# Substitutions in a nanobody against a bacterial DUF6504 protein

A tryptophan on a strand of the target, a bacterial DUF6504 domain-containing protein, lay at the heart of the binding site, where two loops of a 123-residue nanobody met it.

Target sequence: MITEIDEPIKVGAVFGADCIGGKKIKPVWFAWKGRQYRIKEVTYTWTNKEGRAVIYYFSVTDSQNLYEIAYNTETMVWRLMAVEVEG

Starting nanobody: EVQLVESGGGLVQAGGSLRLFCAASGFTFSNYAMSWLRQAPGKRREWVALINFDGNTRYADSVKDRFTISRDNAKNTVSLQMNSLKPEDTAIYFCARHDHGLSPSRVEYASYWGQGTQVTVSS

Co-folded model of the target and the binder:
Amino acid sequence: MITEIDEPIKVGAVFGADCIGGKKIKPVWFAWKGRQYRIKEVTYTWTNKEGRAVIYYFSVTDSQNLYEIAYNTETMVWRLMAVEVEG
Amino acid sequence: EVQLVESGGGLVQAGGSLRLFCAASGFTFSNYAMSWLRQAPGKRREWVALINFDGNTRYADSVKDRFTISRDNAKNTVSLQMNSLKPEDTAIYFCARHDHGLSPSRVEYASYWGQGTQVTVSS
């Protein structure tokens, strides 16, 4: 079941670590609604544009659920876009 | 209204080549990553290739070095050049706008895709 969230979140990321989908940013954890989620793997990435803002998207897993998180390179805000929860 | 219309499918012998086309309308095409997906009979729809808005590409391991995705932002089109075709490439191929994605294999979440074009590779 996929739930759309679209909320700002805190993300811990490493810069310059490796090229995940051609990016020099690797998210390693995020915090949402008072809980911290450790990212076990970045499973997919893509990049879109909204106006002049380049948006980096990451599909990540904590081994239980999949999360879509996005980084707006203009505002420097991370957002949790969606969650897939196994039933 | 977002519309994606695939074309170029057909019957081809193993080892042959085929080029698919996707005509896009109803959105600012140059801002979006675009994907090709495929679905073989009795199988889940699977991701094949992605091209980001800036032209960077990614491929599923099963098609890497045989398929090439490209885009023409002036014509609002995405293409898939398929070389060295195998019977296992037989599927309906879909063009998709990539708004969301929790997994490359979760095509239902890719937001918008067309009606598809049939590719059949005979042995």

Numbering runs sequentially along each chain and follows no antibody scheme. All structures and outcomes were predicted by computer, and none was measured in an experiment.

The tryptophan, target W46, touched binder A33 in CDR1 and H98 in CDR3. CDR2 lay along the same strand, while CDR3 extended to target I2, L66 and E68.

## Round 1: Y to F at position 32, A to V at 33, L to S at 102

Should the binder carry these three substitutions, its affinity was predicted to fall sharply. Binder L102 had nestled among target I2, L66, Y67 and A82, a largely nonpolar patch that serine would probably fill poorly. A33 had rested on target W46, and Y32 had grazed N48. The variant could not be placed reliably, and the loss could not be traced to one substitution.

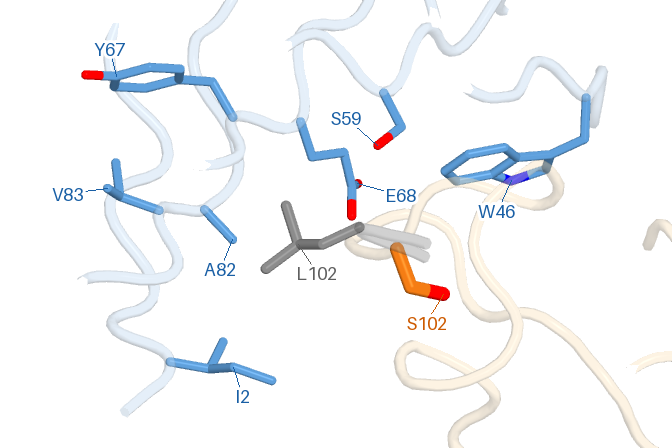
L to S at position 102 is overlaid on the earlier pose, with the old side chain gray, the new one orange and target residues, including I2, Y67 and A82, blue. These views use one predicted model apiece and draw its polar contacts as dashes; some don't hold up in repeat predictions, and the text doesn't count them.

## Round 2: L to F at position 50, F to M at 53, D to V at 99

When evaluated, this variant was predicted to bind far more weakly than the starting design. In CDR2, L50 had leaned on target Y44, and F53 had covered T47, N48, K49 and V54. Binder D99 had made only glancing contacts. Crowding at position 50 or loss of the ring at 53 may have mattered, but no dependable structure emerged.

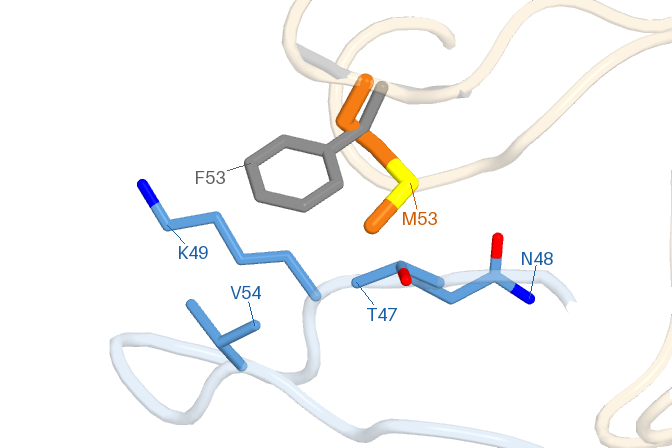
F to M at position 53 is overlaid on the earlier pose near target T47, N48, K49 and V54.

## Round 3: A to N at position 33

This substitution appeared to impair predicted binding severely. Binder A33 had pressed against target W46 and formed a backbone hydrogen bond with N48. The new pose was uncertain, but a larger, polar amide plausibly did not fit where a methyl group had met the ring.

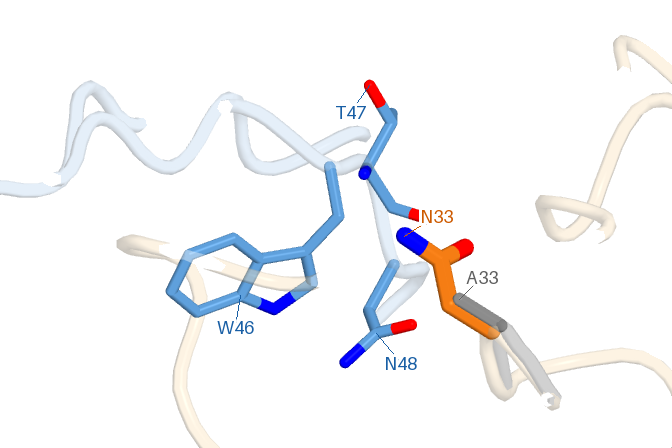
A to N at position 33 is overlaid on the earlier pose near target W46, T47 and N48.

## Round 4: Y to E at position 32, S to G at 35, P to I at 104

The computed effect of these substitutions on binding was strongly detrimental. Binder P104 had rested on target Y44, whereas Y32 and S35 had only brushed the target. Removing proline may have loosened CDR3, although the cause remained open without a trustworthy pose.

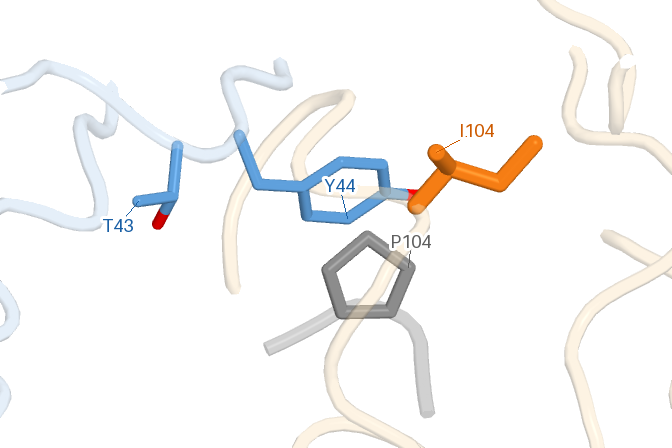
P to I at position 104 is overlaid on the earlier pose near target T43 and Y44.

## Round 5: N to F at position 52, G to L at 101, Y to F at 109

These substitutions greatly compromised predicted affinity, leaving the starting design ahead. Binder N52 had hydrogen-bonded to the backbone of target T47, which a phenylalanine side chain cannot do. G101 had made a backbone hydrogen bond with target E68, and Y109 had touched I2. The variant's own contacts were unresolved.

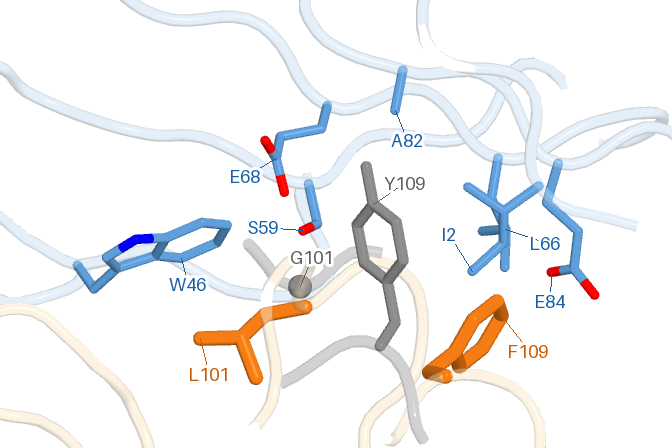
G to L at position 101 and Y to F at 109 are shown with target I2, L66 and E68.

## Round 6: N to D at position 52

With this substitution, predicted affinity rose markedly, and D52 was carried forward. Aspartate kept the hydrogen bond to the backbone of target T47 and added contact with W46. It has nearly the shape of asparagine, and its negative charge probably suited nearby target K23.

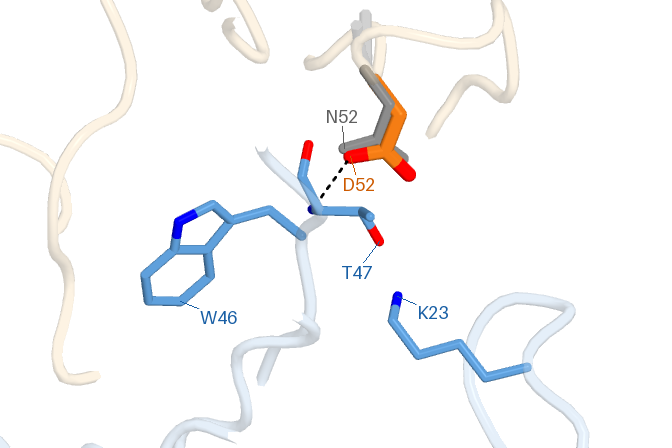
N to D at position 52 is shown with target K23, W46 and T47.

## Round 7: R to Q at position 58, H to R at 100, L to I at 102

Should the binder carry these substitutions too, its affinity was expected to rise, and all three were kept. Q58 removed a positive charge near target K23 while preserving a hydrogen bond to the T45 backbone. Where H100 had hydrogen-bonded to target E68, R100 formed salt bridges with both E4 and E68 and lay against M81. I102 stayed in the nonpolar patch and reached target V83. Better charge matching was a likely contributor, though no substitution was tested alone.

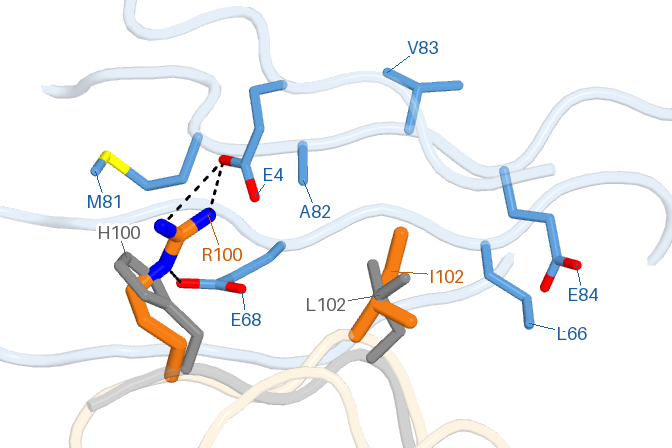
L to I at position 102 and H to R at 100 are shown with target E4, L66, E68 and V83.

## Round 8: F to I at position 53, A to G at 110

On evaluation, this variant was predicted to bind more strongly than the best design so far, and it took that place. Binder I53 touched target T47 and K49 just as F53 had, and position 110 made no lasting contact before or after. The contacts did not explain the gain.

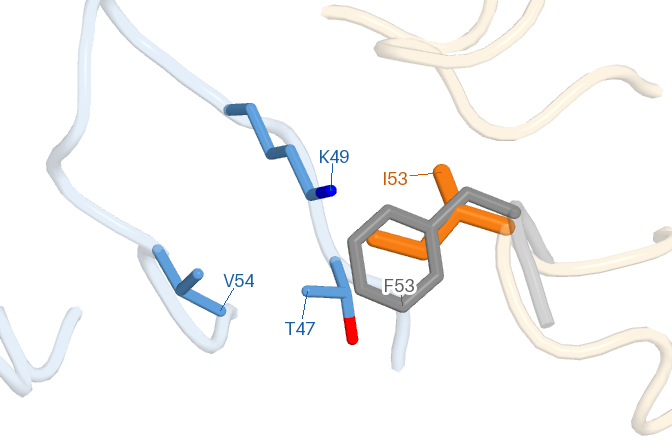
F to I at position 53 is shown with target T47, K49 and V54.

## Round 9: D to A at position 52

This substitution appeared to weaken modelled binding greatly. In the best design so far, D52 formed a salt bridge with target K23, hydrogen-bonded to T47 and touched W46. Alanine held none of these contacts, supporting the inference that a short, charged hydrogen-bond acceptor suited this spot.

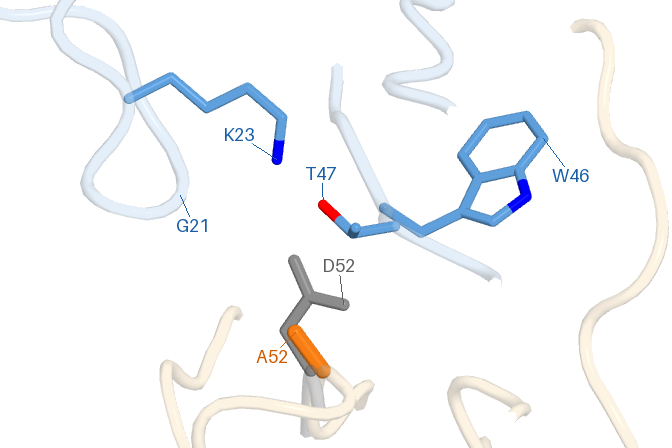
D to A at position 52 is shown with target K23, W46 and T47.

## Round 10: R to K at position 100, S to G at 103

The predicted effect of this pair on binding was detrimental. K100 kept the salt bridge to target E4 but lost E68 and M81, perhaps because its amine could not span both acids as arginine's broad guanidinium had. G103 retained the backbone hydrogen bond to target Y44 but gave up contact with L66. Either loss could have contributed.

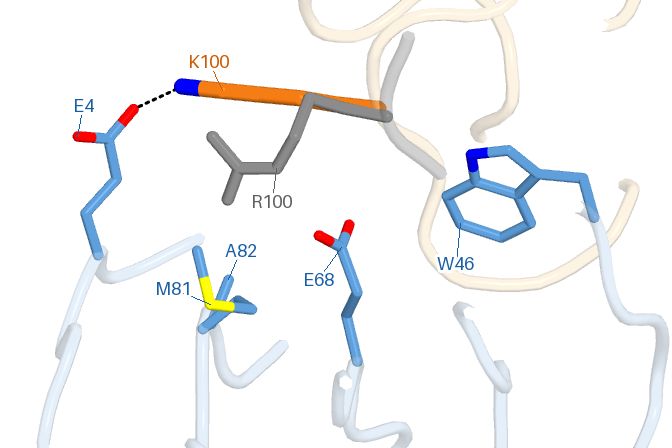
R to K at position 100 is shown with target E4, E68 and M81.

## Round 11: H to A at position 98, R to K at 100

These substitutions badly compromised computed affinity. A98 preserved the backbone hydrogen bonds to target W46 and N48, but lacked the ring that had lain against Y44 and W46. K100 again bridged only to target E4. The steeper fall than in round 10 suggested that the histidine ring mattered.

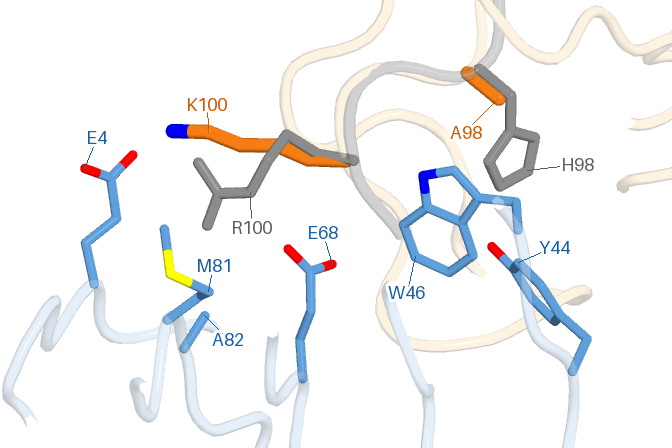
R to K at position 100 and H to A at 98 are shown with target E4, Y44, W46 and E68.

## Round 12: R to Y at position 100

With this substitution, predicted affinity fell steeply. Binder Y100 settled against target W46, Y57 and E68, but both salt bridges disappeared, as did the hydrogen bond between binder S103 and target Y44. Aromatic contact apparently could not replace charge pairing here.

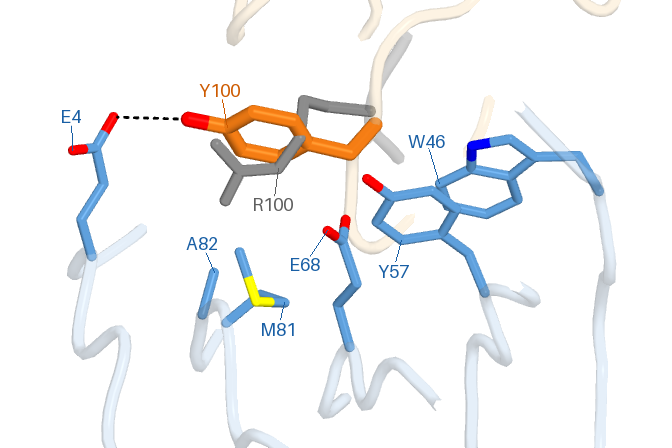
R to Y at position 100 is shown with target E4, W46, Y57 and E68.

## Round 13: H to G at position 98, S to P at 103

Should the binder carry this pair, its affinity was predicted to drop far below that of the best design so far. G98 kept only a backbone hydrogen bond to target W46. P103 touched target Y44, but lost serine's backbone hydrogen bond to it and the contact with L66. Both substitutions alter backbone flexibility and may have reshaped CDR3.

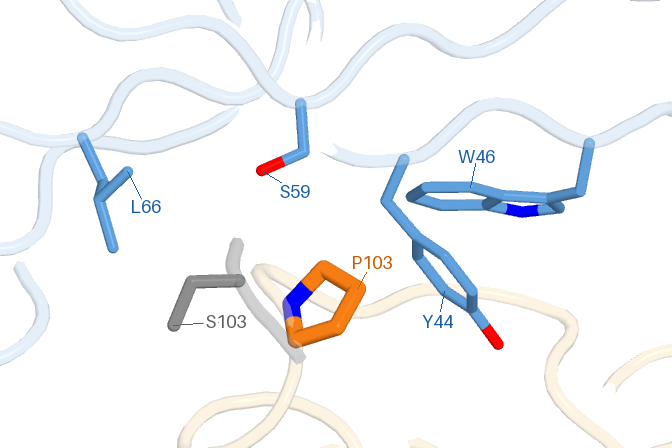
S to P at position 103 is shown with target Y44, S59 and L66.

## Round 14: R to L at position 100

Once evaluated, this variant was expected to bind much more weakly than the best design so far. Leucine made no stable contact where arginine had engaged target E4, E68 and M81. It probably lacked both the reach and the polarity for this acidic patch.

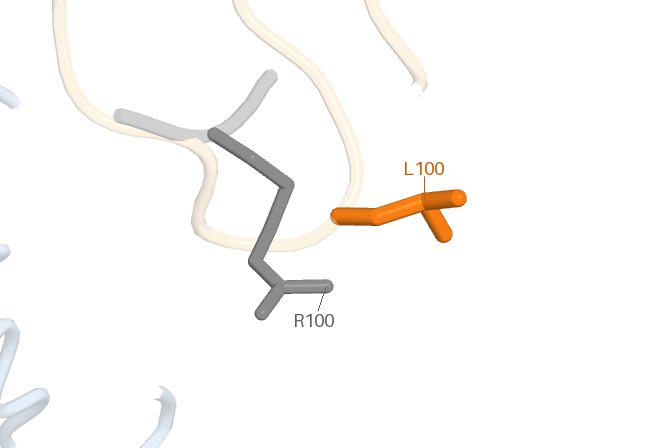
R to L at position 100 is shown with the old binder overlaid on the new pose and no target residue near enough to draw.

## Round 15: S to F at position 103

This substitution appeared to impair predicted binding. F103 spread over target I2, L66, A82 and E84, but lost the backbone hydrogen bond to Y44. Neighbouring binder I102 also lost its hold on target I2 and S59, suggesting that the ring competed for a patch already occupied.

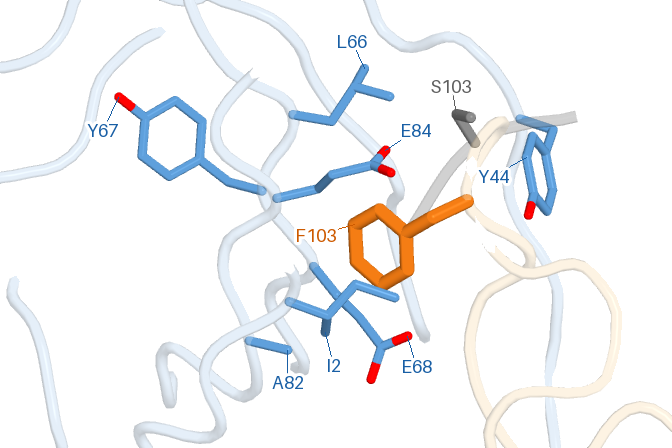
S to F at position 103 is shown with target I2, Y44, L66 and A82.

## Round 16: L to N at position 50, R to K at 100, S to D at 103

The modelled effect of these substitutions on binding was highly detrimental. N50 traded leucine's contact with target W46 for a hydrogen bond to Y44. K100 merely grazed target W46 and E68, without salt bridges, and D103 made no sustained contact. These losses probably outweighed the new bond.

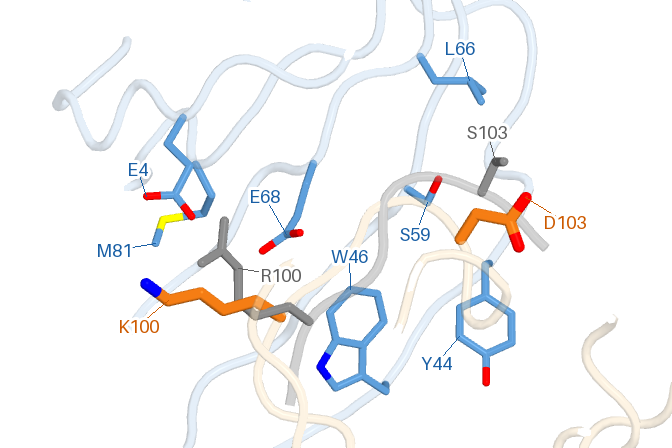
R to K at position 100 and S to D at 103 are shown with target E4, Y44, L66 and E68.

## The best design and what the target favored

The best design overall came from round 8 and was predicted to bind far more strongly than the start. It carried D52, I53, Q58, R100, I102 and G110.

Final nanobody: EVQLVESGGGLVQAGGSLRLFCAASGFTFSNYAMSWLRQAPGKRREWVALIDIDGNTQYADSVKDRFTISRDNAKNTVSLQMNSLKPEDTAIYFCARHDRGISPSRVEYGSYWGQGTQVTVSS

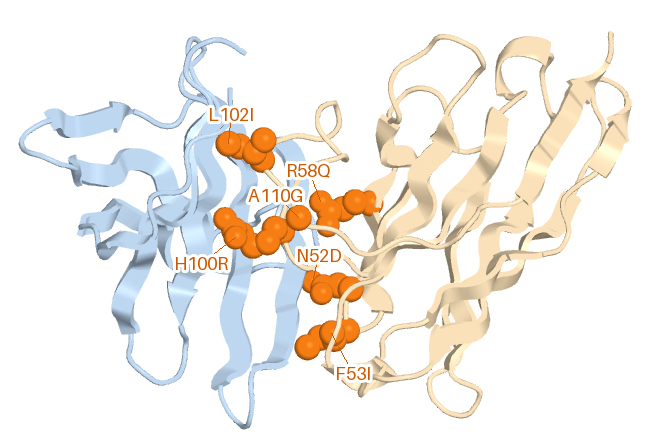
The final complex is shown with the target pale blue, the binder pale orange and side chains that differ from the start as orange spheres.

The predictions favored complementary charges at two binder positions: aspartate at 52, beside target K23 and T47, and arginine at 100, spanning target E4 and E68. They also favored a small alanine at 33 against target W46 and a compact serine at 103 beside Y44. Evidence from combined substitutions, and therefore less certain, supported histidine at 98 against target Y44 and W46, a branched nonpolar residue at 102 near L66 and A82, and neutral glutamine at 58 near K23. The predictions argued against removing the carboxylate at 52, replacing arginine at 100, or placing asparagine at 33 or a bulky ring at 103.